# Reading the interface of a minibinder against Protein ARV

The target was Protein ARV from fabids, or possibly one domain of it.

Target sequence: MGYRCIQCGFNIKTLYLQYSPGNIRLMKCENCKAVADEYIECEITIIIIDLILHKPKAYRHLLYNVINQETLKFQGLLWKLAAIFLLFDACIHSYHLMEFYYFLMP

Starting binder sequence: PSKKDMAFMLAAHLARARLDKGKGSPDDGIDIANAAKEIIRNAPDYSQEQMDILDRMIAELRAQ

The two are predicted to dock like this:
């Protein structure tokens, strides 16, 4: 069990190393050499903005490294804000987005 | 919402965005949809409807 690189999807054992209290070093992906998950150091607001902008790395961060893990603070708040955004955006861009609502509505 | 519902919402949202305007690579939407399918497949509250929707979106993305 582990994490995944948000750039290329390669399995990553550790997203960061903590070398002192409050100081971390982000690990690089051994496959693509990019930082495996740069969102580890980002505030929740930046993550939400990047979801609004449809940046795939933000979506991968949540699906690959957050949804099955309990390693990040503010996980409850992050998910609440993400859910609000997704529902709001679906209401505004309601082409084929009725499928987003179906499973959430009674 | 459950963990599988959030996975579905994230994947469907990005996949739809890639379909509507052709912005970015369709592969981004496909990769996310496949990741969400794994989470849904392993969830105790599994939904075949969510899986079918994601499969349809993947097929549409591949047709681009």
């Amino acid at each position: 069990m582990g994490y995944r690189c948000i750039q290329c999807g390669f399995n990553i054992k550790t997203l960061y190393l903590q070398y002192s209290p409050g100081n971390i070093r982000l690990m690089k992906c051994e496959n693509c050499k990019a930082v495996a998950d740069e969102y580890i150091e980002c505030e929740i607001t930046i993550i939400i903005i990047d979801l609004i902008l449809h940046k795939p790395k933000a979506y991968r961060h949540l699906l690959y490294n957050v949804i099955n893990q309990e390693t990040l603070k503010f996980q409850g708040l992050l998910w609440k804000l993400a859910a609000i955004f997704l529902l709001f955006d679906a209401c505004i861009h309601s082409y084929h987005l009725m499928e987003f609502y179906y499973f959430l509505m009674p | 919402p459950s963990k599988k519902d959030m996975a579905f919402m994230l994947a469907a949202h990005l996949a739809r965005a890639r379909l509507d305007k052709g912005k970015g690579s369709p592969d981004d939407g496909i990769d996310i949809a496949n990741a969400a399918k794994e989470i849904i497949r392993n969830a105790p509250d599994y939904s075949q409807e969510q899986m079918d929707i994601l499969d349809r979106m993947i097929a549409e993305l591949r047709a681009q």

All structures and binding changes described here were computed by a model rather than measured.

## The edges of the interface

The first mutant combined K3R, F8Y and A36R. On binder helix 1, K3 had touched target I67 and hydrogen-bonded to N68, while F8 lay against target F100 and F103. On helix 2, A36 had grazed target L63. Predicted binding was greatly reduced. The binder could not be placed reliably, leaving the cause unclear.

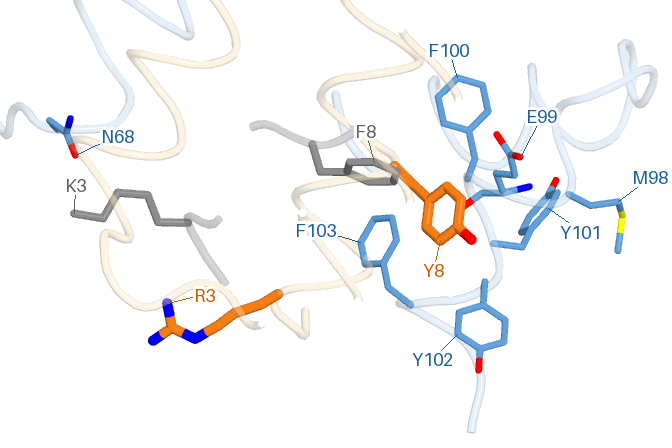
F8Y and K3R overlaid on the earlier pose near target N68, F100 and F103, with old side chains gray, new ones orange and target residues blue. These views use one predicted model apiece and draw its polar contacts as dashes; the text counts only contacts that most of the models share.

I53L changed a helix 3 residue that had no lasting target contact. It scored level with the starting design and was not kept. The leucine only brushed target E99, apparently adding little.

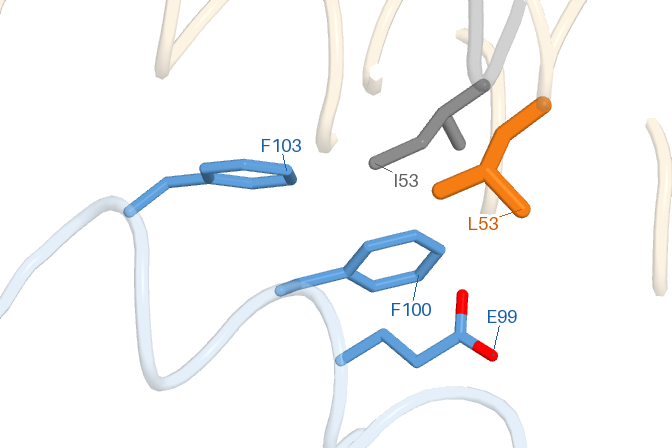
I53L beside target E99, F100 and F103.

Next came A7L, A12R and D31F. On helix 1, A7 had grazed target L63 and I67, and A12 lacked a steady partner. On helix 2, D31 had brushed target R60 and Y64. This mutant was a far poorer predicted binder, with no dependable pose. Each side chain grew, so crowding was plausible.

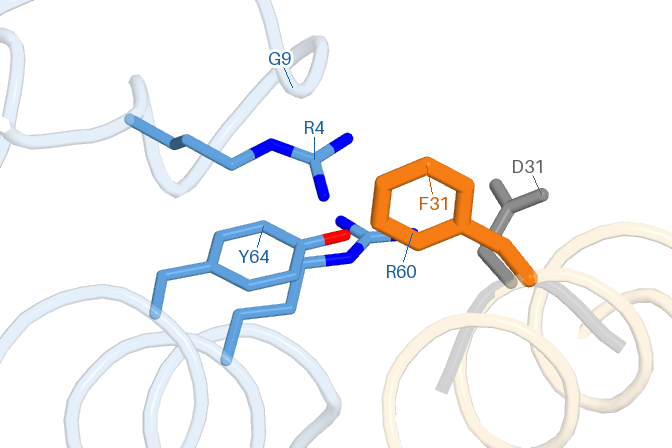
D31F overlaid on the earlier pose near target R4, R60 and Y64.

## Helices 1 and 2 around target Y59 and L63

A36G removed the helix 2 methyl group that had grazed target L63. Predicted binding improved, making this the best design so far. Glycine still brushed L63, while binder E49 gained a hydrogen bond to target Y102 and binder R16 left target H96. The smaller residue may have let the helices settle differently.

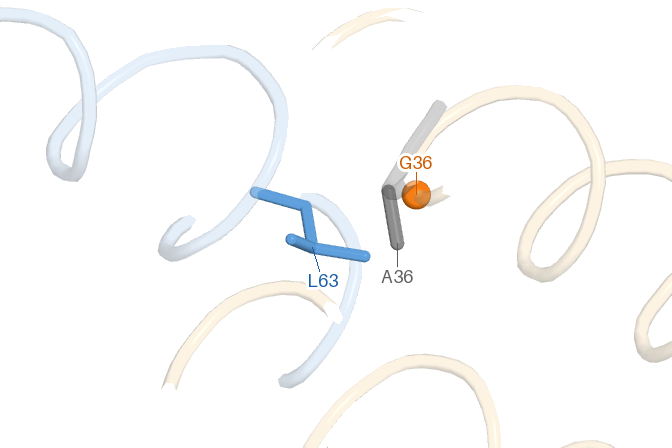
A36G beside target L63.

With G36 retained, L10P replaced a helix 1 leucine nestled among target Y59, L62, L63, W79 and L86. The mutant scored far below the best design so far. No reliable pose emerged, probably because proline both removed hydrophobic bulk and interrupted the helix's backbone hydrogen bonds.

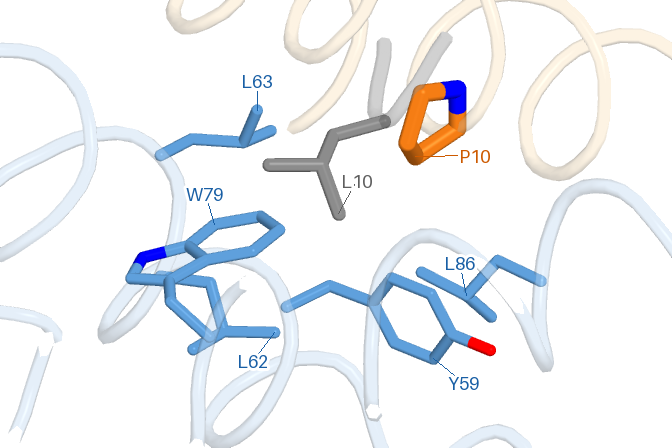
L10P among target Y59, L62, L63, W79 and L86.

K3P, H13D and L14E all altered helix 1. K3 had touched target I67 and F74, and L14 had covered target H54, P56 and Y59. H13 had rested on target Y59, F85 and L86, hydrogen-bonding to D89 and Y101. Predicted binding was reduced. P3 only grazed target I67, D13 hydrogen-bonded to target Y59 near the negative D89, and E14 hydrogen-bonded to target H54 but lost P56. This mutant alone could not separate their effects.

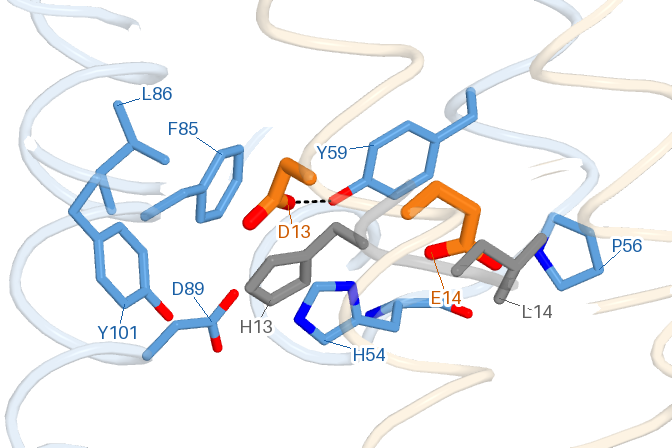
H13D and L14E near target H54, P56, Y59 and D89.

P1V, M9F and E49K followed. The binder's terminal P1 had touched target L104, and helix 3's E49 had hydrogen-bonded to target Y102. Helix 1's M9 had contacted target L86, Y101, F103 and L104. The combination was predicted to bind worse. V1 and K49 found no steady partners, while F9 met target L86, L87 and F100. Lost contacts or the stiffer ring could have been responsible.

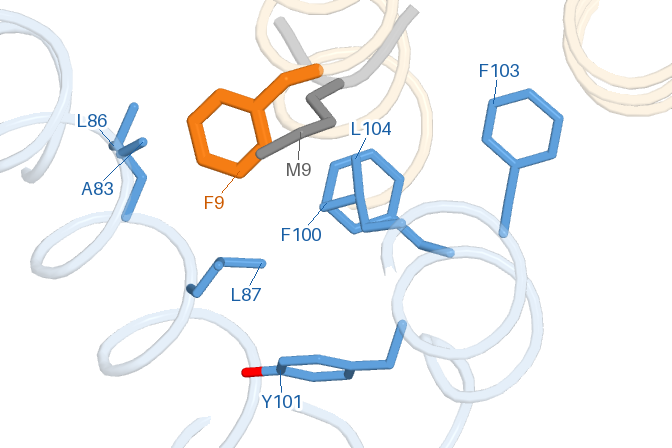
M9F among target L86, L87, F100 and Y101.

Another mutant carried K3F, A12Y and I32D. K3 had met target I67 and F74, A12 had brushed target L97 and Y101, and helix 2's I32 had leaned on target Y59, R60 and L63. Predicted binding fell sharply, and no trustworthy pose remained. Burying a charge at position 32 was a plausible cause, though the new rings might also have clashed.

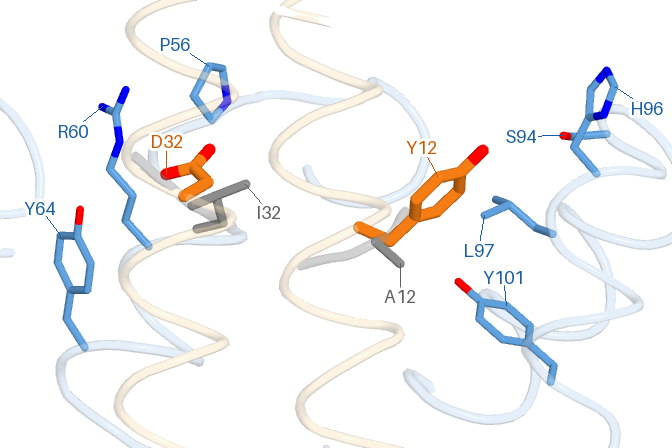
I32D and A12Y overlaid on the earlier pose near target R60, Y64, L97 and Y101.

H13M, R18Q and G36I changed the histidine bonded to target D89 and Y101, a helix 1 arginine grazing target H54 and P56, and the glycine beside target L63. This mutant was predicted to bind much worse and could not be positioned confidently. Methionine could not replace those hydrogen bonds, and isoleucine may have crowded a site where glycine had outscored alanine.

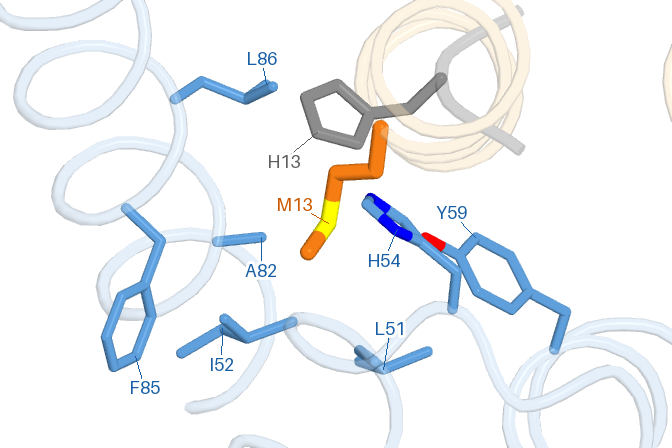
H13M near target H54, Y59, F85 and L86.

## Around target P56 and R60

L14R, K21E and I53F replaced the leucine on target H54, P56 and Y59, a loop lysine grazing H54, and an isoleucine now resting on target F100. The result was a much poorer predicted binder. R14 kept target P56 and Y59 but lost H54, E21 had no steady partner, and F53 met target E99. Charge at position 14 may have suited this largely nonpolar patch poorly.

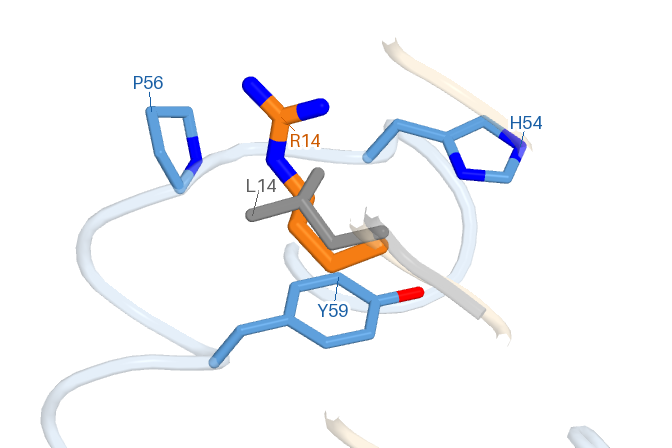
L14R beside target H54, P56 and Y59.

D28A removed a helix 2 carboxylate that had touched target P56 and formed a salt bridge with R60. It scored below the best design so far. Alanine scarcely reached R60, suggesting that the charge pair had been useful.

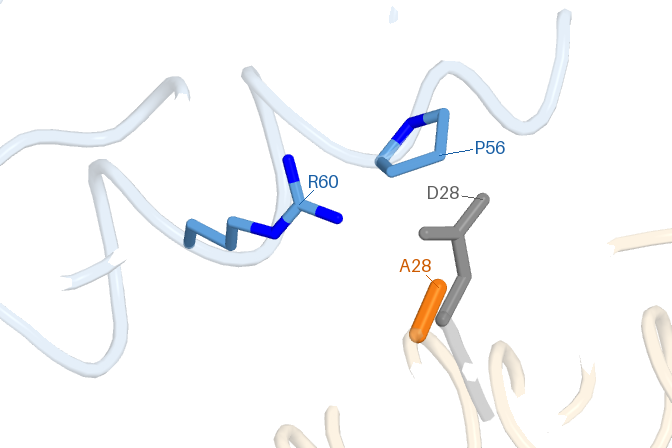
D28A beside target P56 and R60.

## Around target H54 and D89, and the nearby rim

A12V, H13R and K21Y changed the alanine brushing target L97 and Y101, the histidine bonded to target D89 and Y101, and the lysine near target H54. Predicted binding was essentially unchanged, and the mutations were not kept. In a shifted pose, R13 formed a salt bridge with target D89 and hydrogen bonds with H54, Y59 and the I52 backbone. V12 and Y21 lacked steady contacts, and lost packing against target F103 may have offset the new bonds.

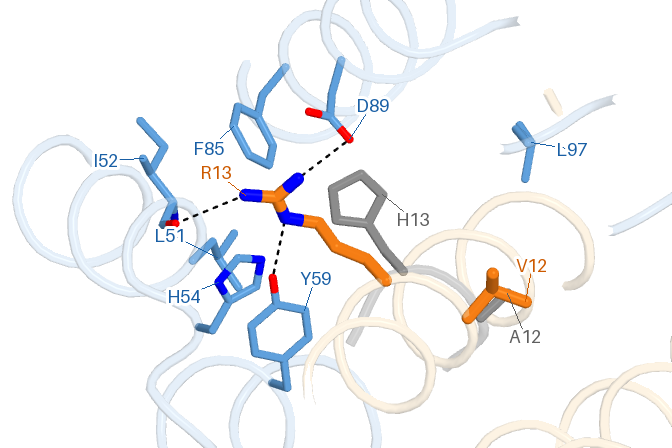
H13R and A12V near target I52, H54, Y59, D89 and L97.

K3P and H13D then returned with K21R. The old residues had contacted, respectively, target I67 and F74, the patch around D89, and, lightly, H54. This mutant was predicted to bind better, and all three mutations were carried forward. P3 grazed target I67, and R21 had no lasting contact. D13 hydrogen-bonded to target H54 and Y59, which may have outweighed repulsion from D89.

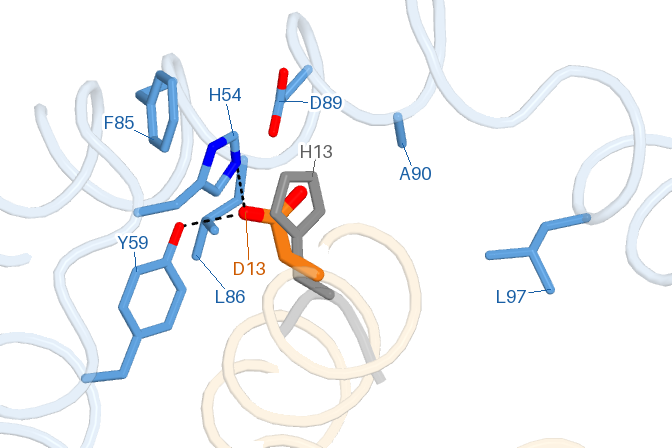
H13D among target H54, Y59, L86 and D89.

On that background, L14E alone replaced the leucine lying against target P56 and Y59. Predicted binding was greatly reduced. E14 hydrogen-bonded to target H54 but lost P56, while binder D13 lost its H54 bond and binder L10 left target W79. Position 14 apparently needed hydrophobic packing, which could also explain the earlier setback for K3P and H13D in its company.

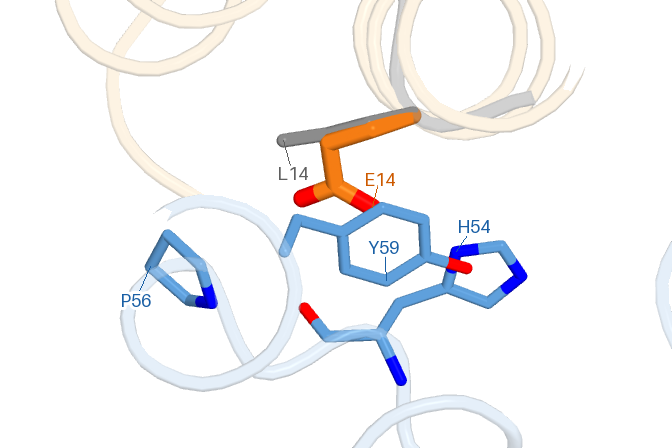
L14E beside target H54, P56 and Y59.

D27E lengthened a helix 2 side chain with no steady target contact. It scored about level with the best design so far and was not retained. Glutamate likewise found no partner, so keeping the same charge probably changed little.

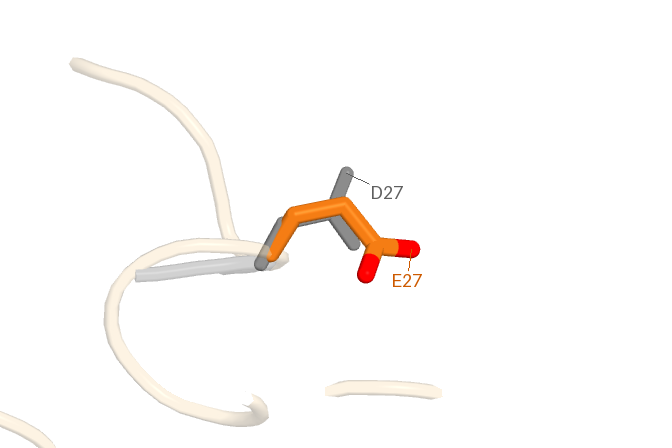
D27E, with no target residue close enough to draw.

D13H restored histidine where aspartate had hydrogen-bonded to target H54 and Y59. The mutant was a poorer predicted binder. Histidine bonded to target D89 instead and lost both of those bonds. This single reversal showed that the model preferred aspartate in this background, plausibly for its links to H54 and Y59.

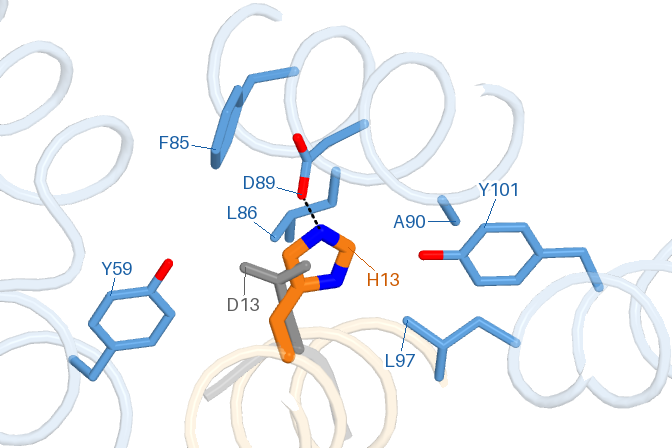
D13H among target Y59, F85, L86, D89 and L97.

## The whole interface

The best design overall carried K3P, H13D, K21R and A36G, and was predicted to bind far better than the start, with a confidently modelled interface.

Final binder sequence: PSPKDMAFMLAADLARARLDRGKGSPDDGIDIANAGKEIIRNAPDYSQEQMDILDRMIAELRAQ

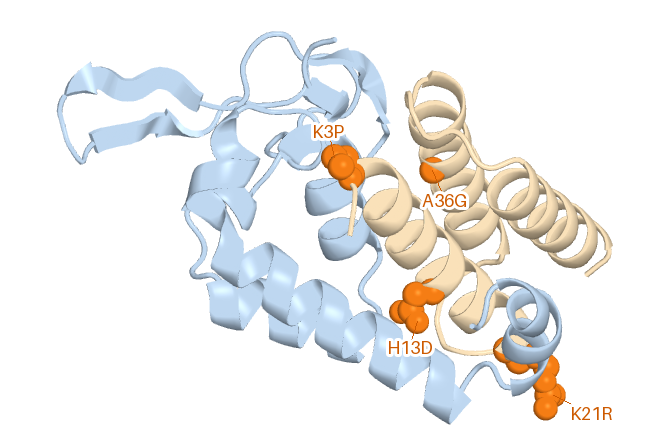
The final complex, with the target pale blue, the binder pale orange and the mutated side chains as orange spheres.

The predictions favored a hydrophobic face on binder helix 1, with M6, M9 and L10 against the target patch containing W79 and L86, and L14 on target P56 and Y59. Binder I32, A35 and I39 extended that surface around target L63, while binder F8 and I53 met target Y101 and F100.

Beside this core, they favored an acid at binder position 28 for target R60, glycine at position 36, and a side chain at position 13 able to hydrogen-bond to target H54 and Y59. Aspartate served there despite target D89, which paired with binder R16 in the final model. The predictions argued most directly against proline at binder position 10, glutamate at 14 and losing the acid at 28. Arginine at 14, charge at 32 and large side chains at 36 also looked unfavorable, although these were tested only alongside other mutations.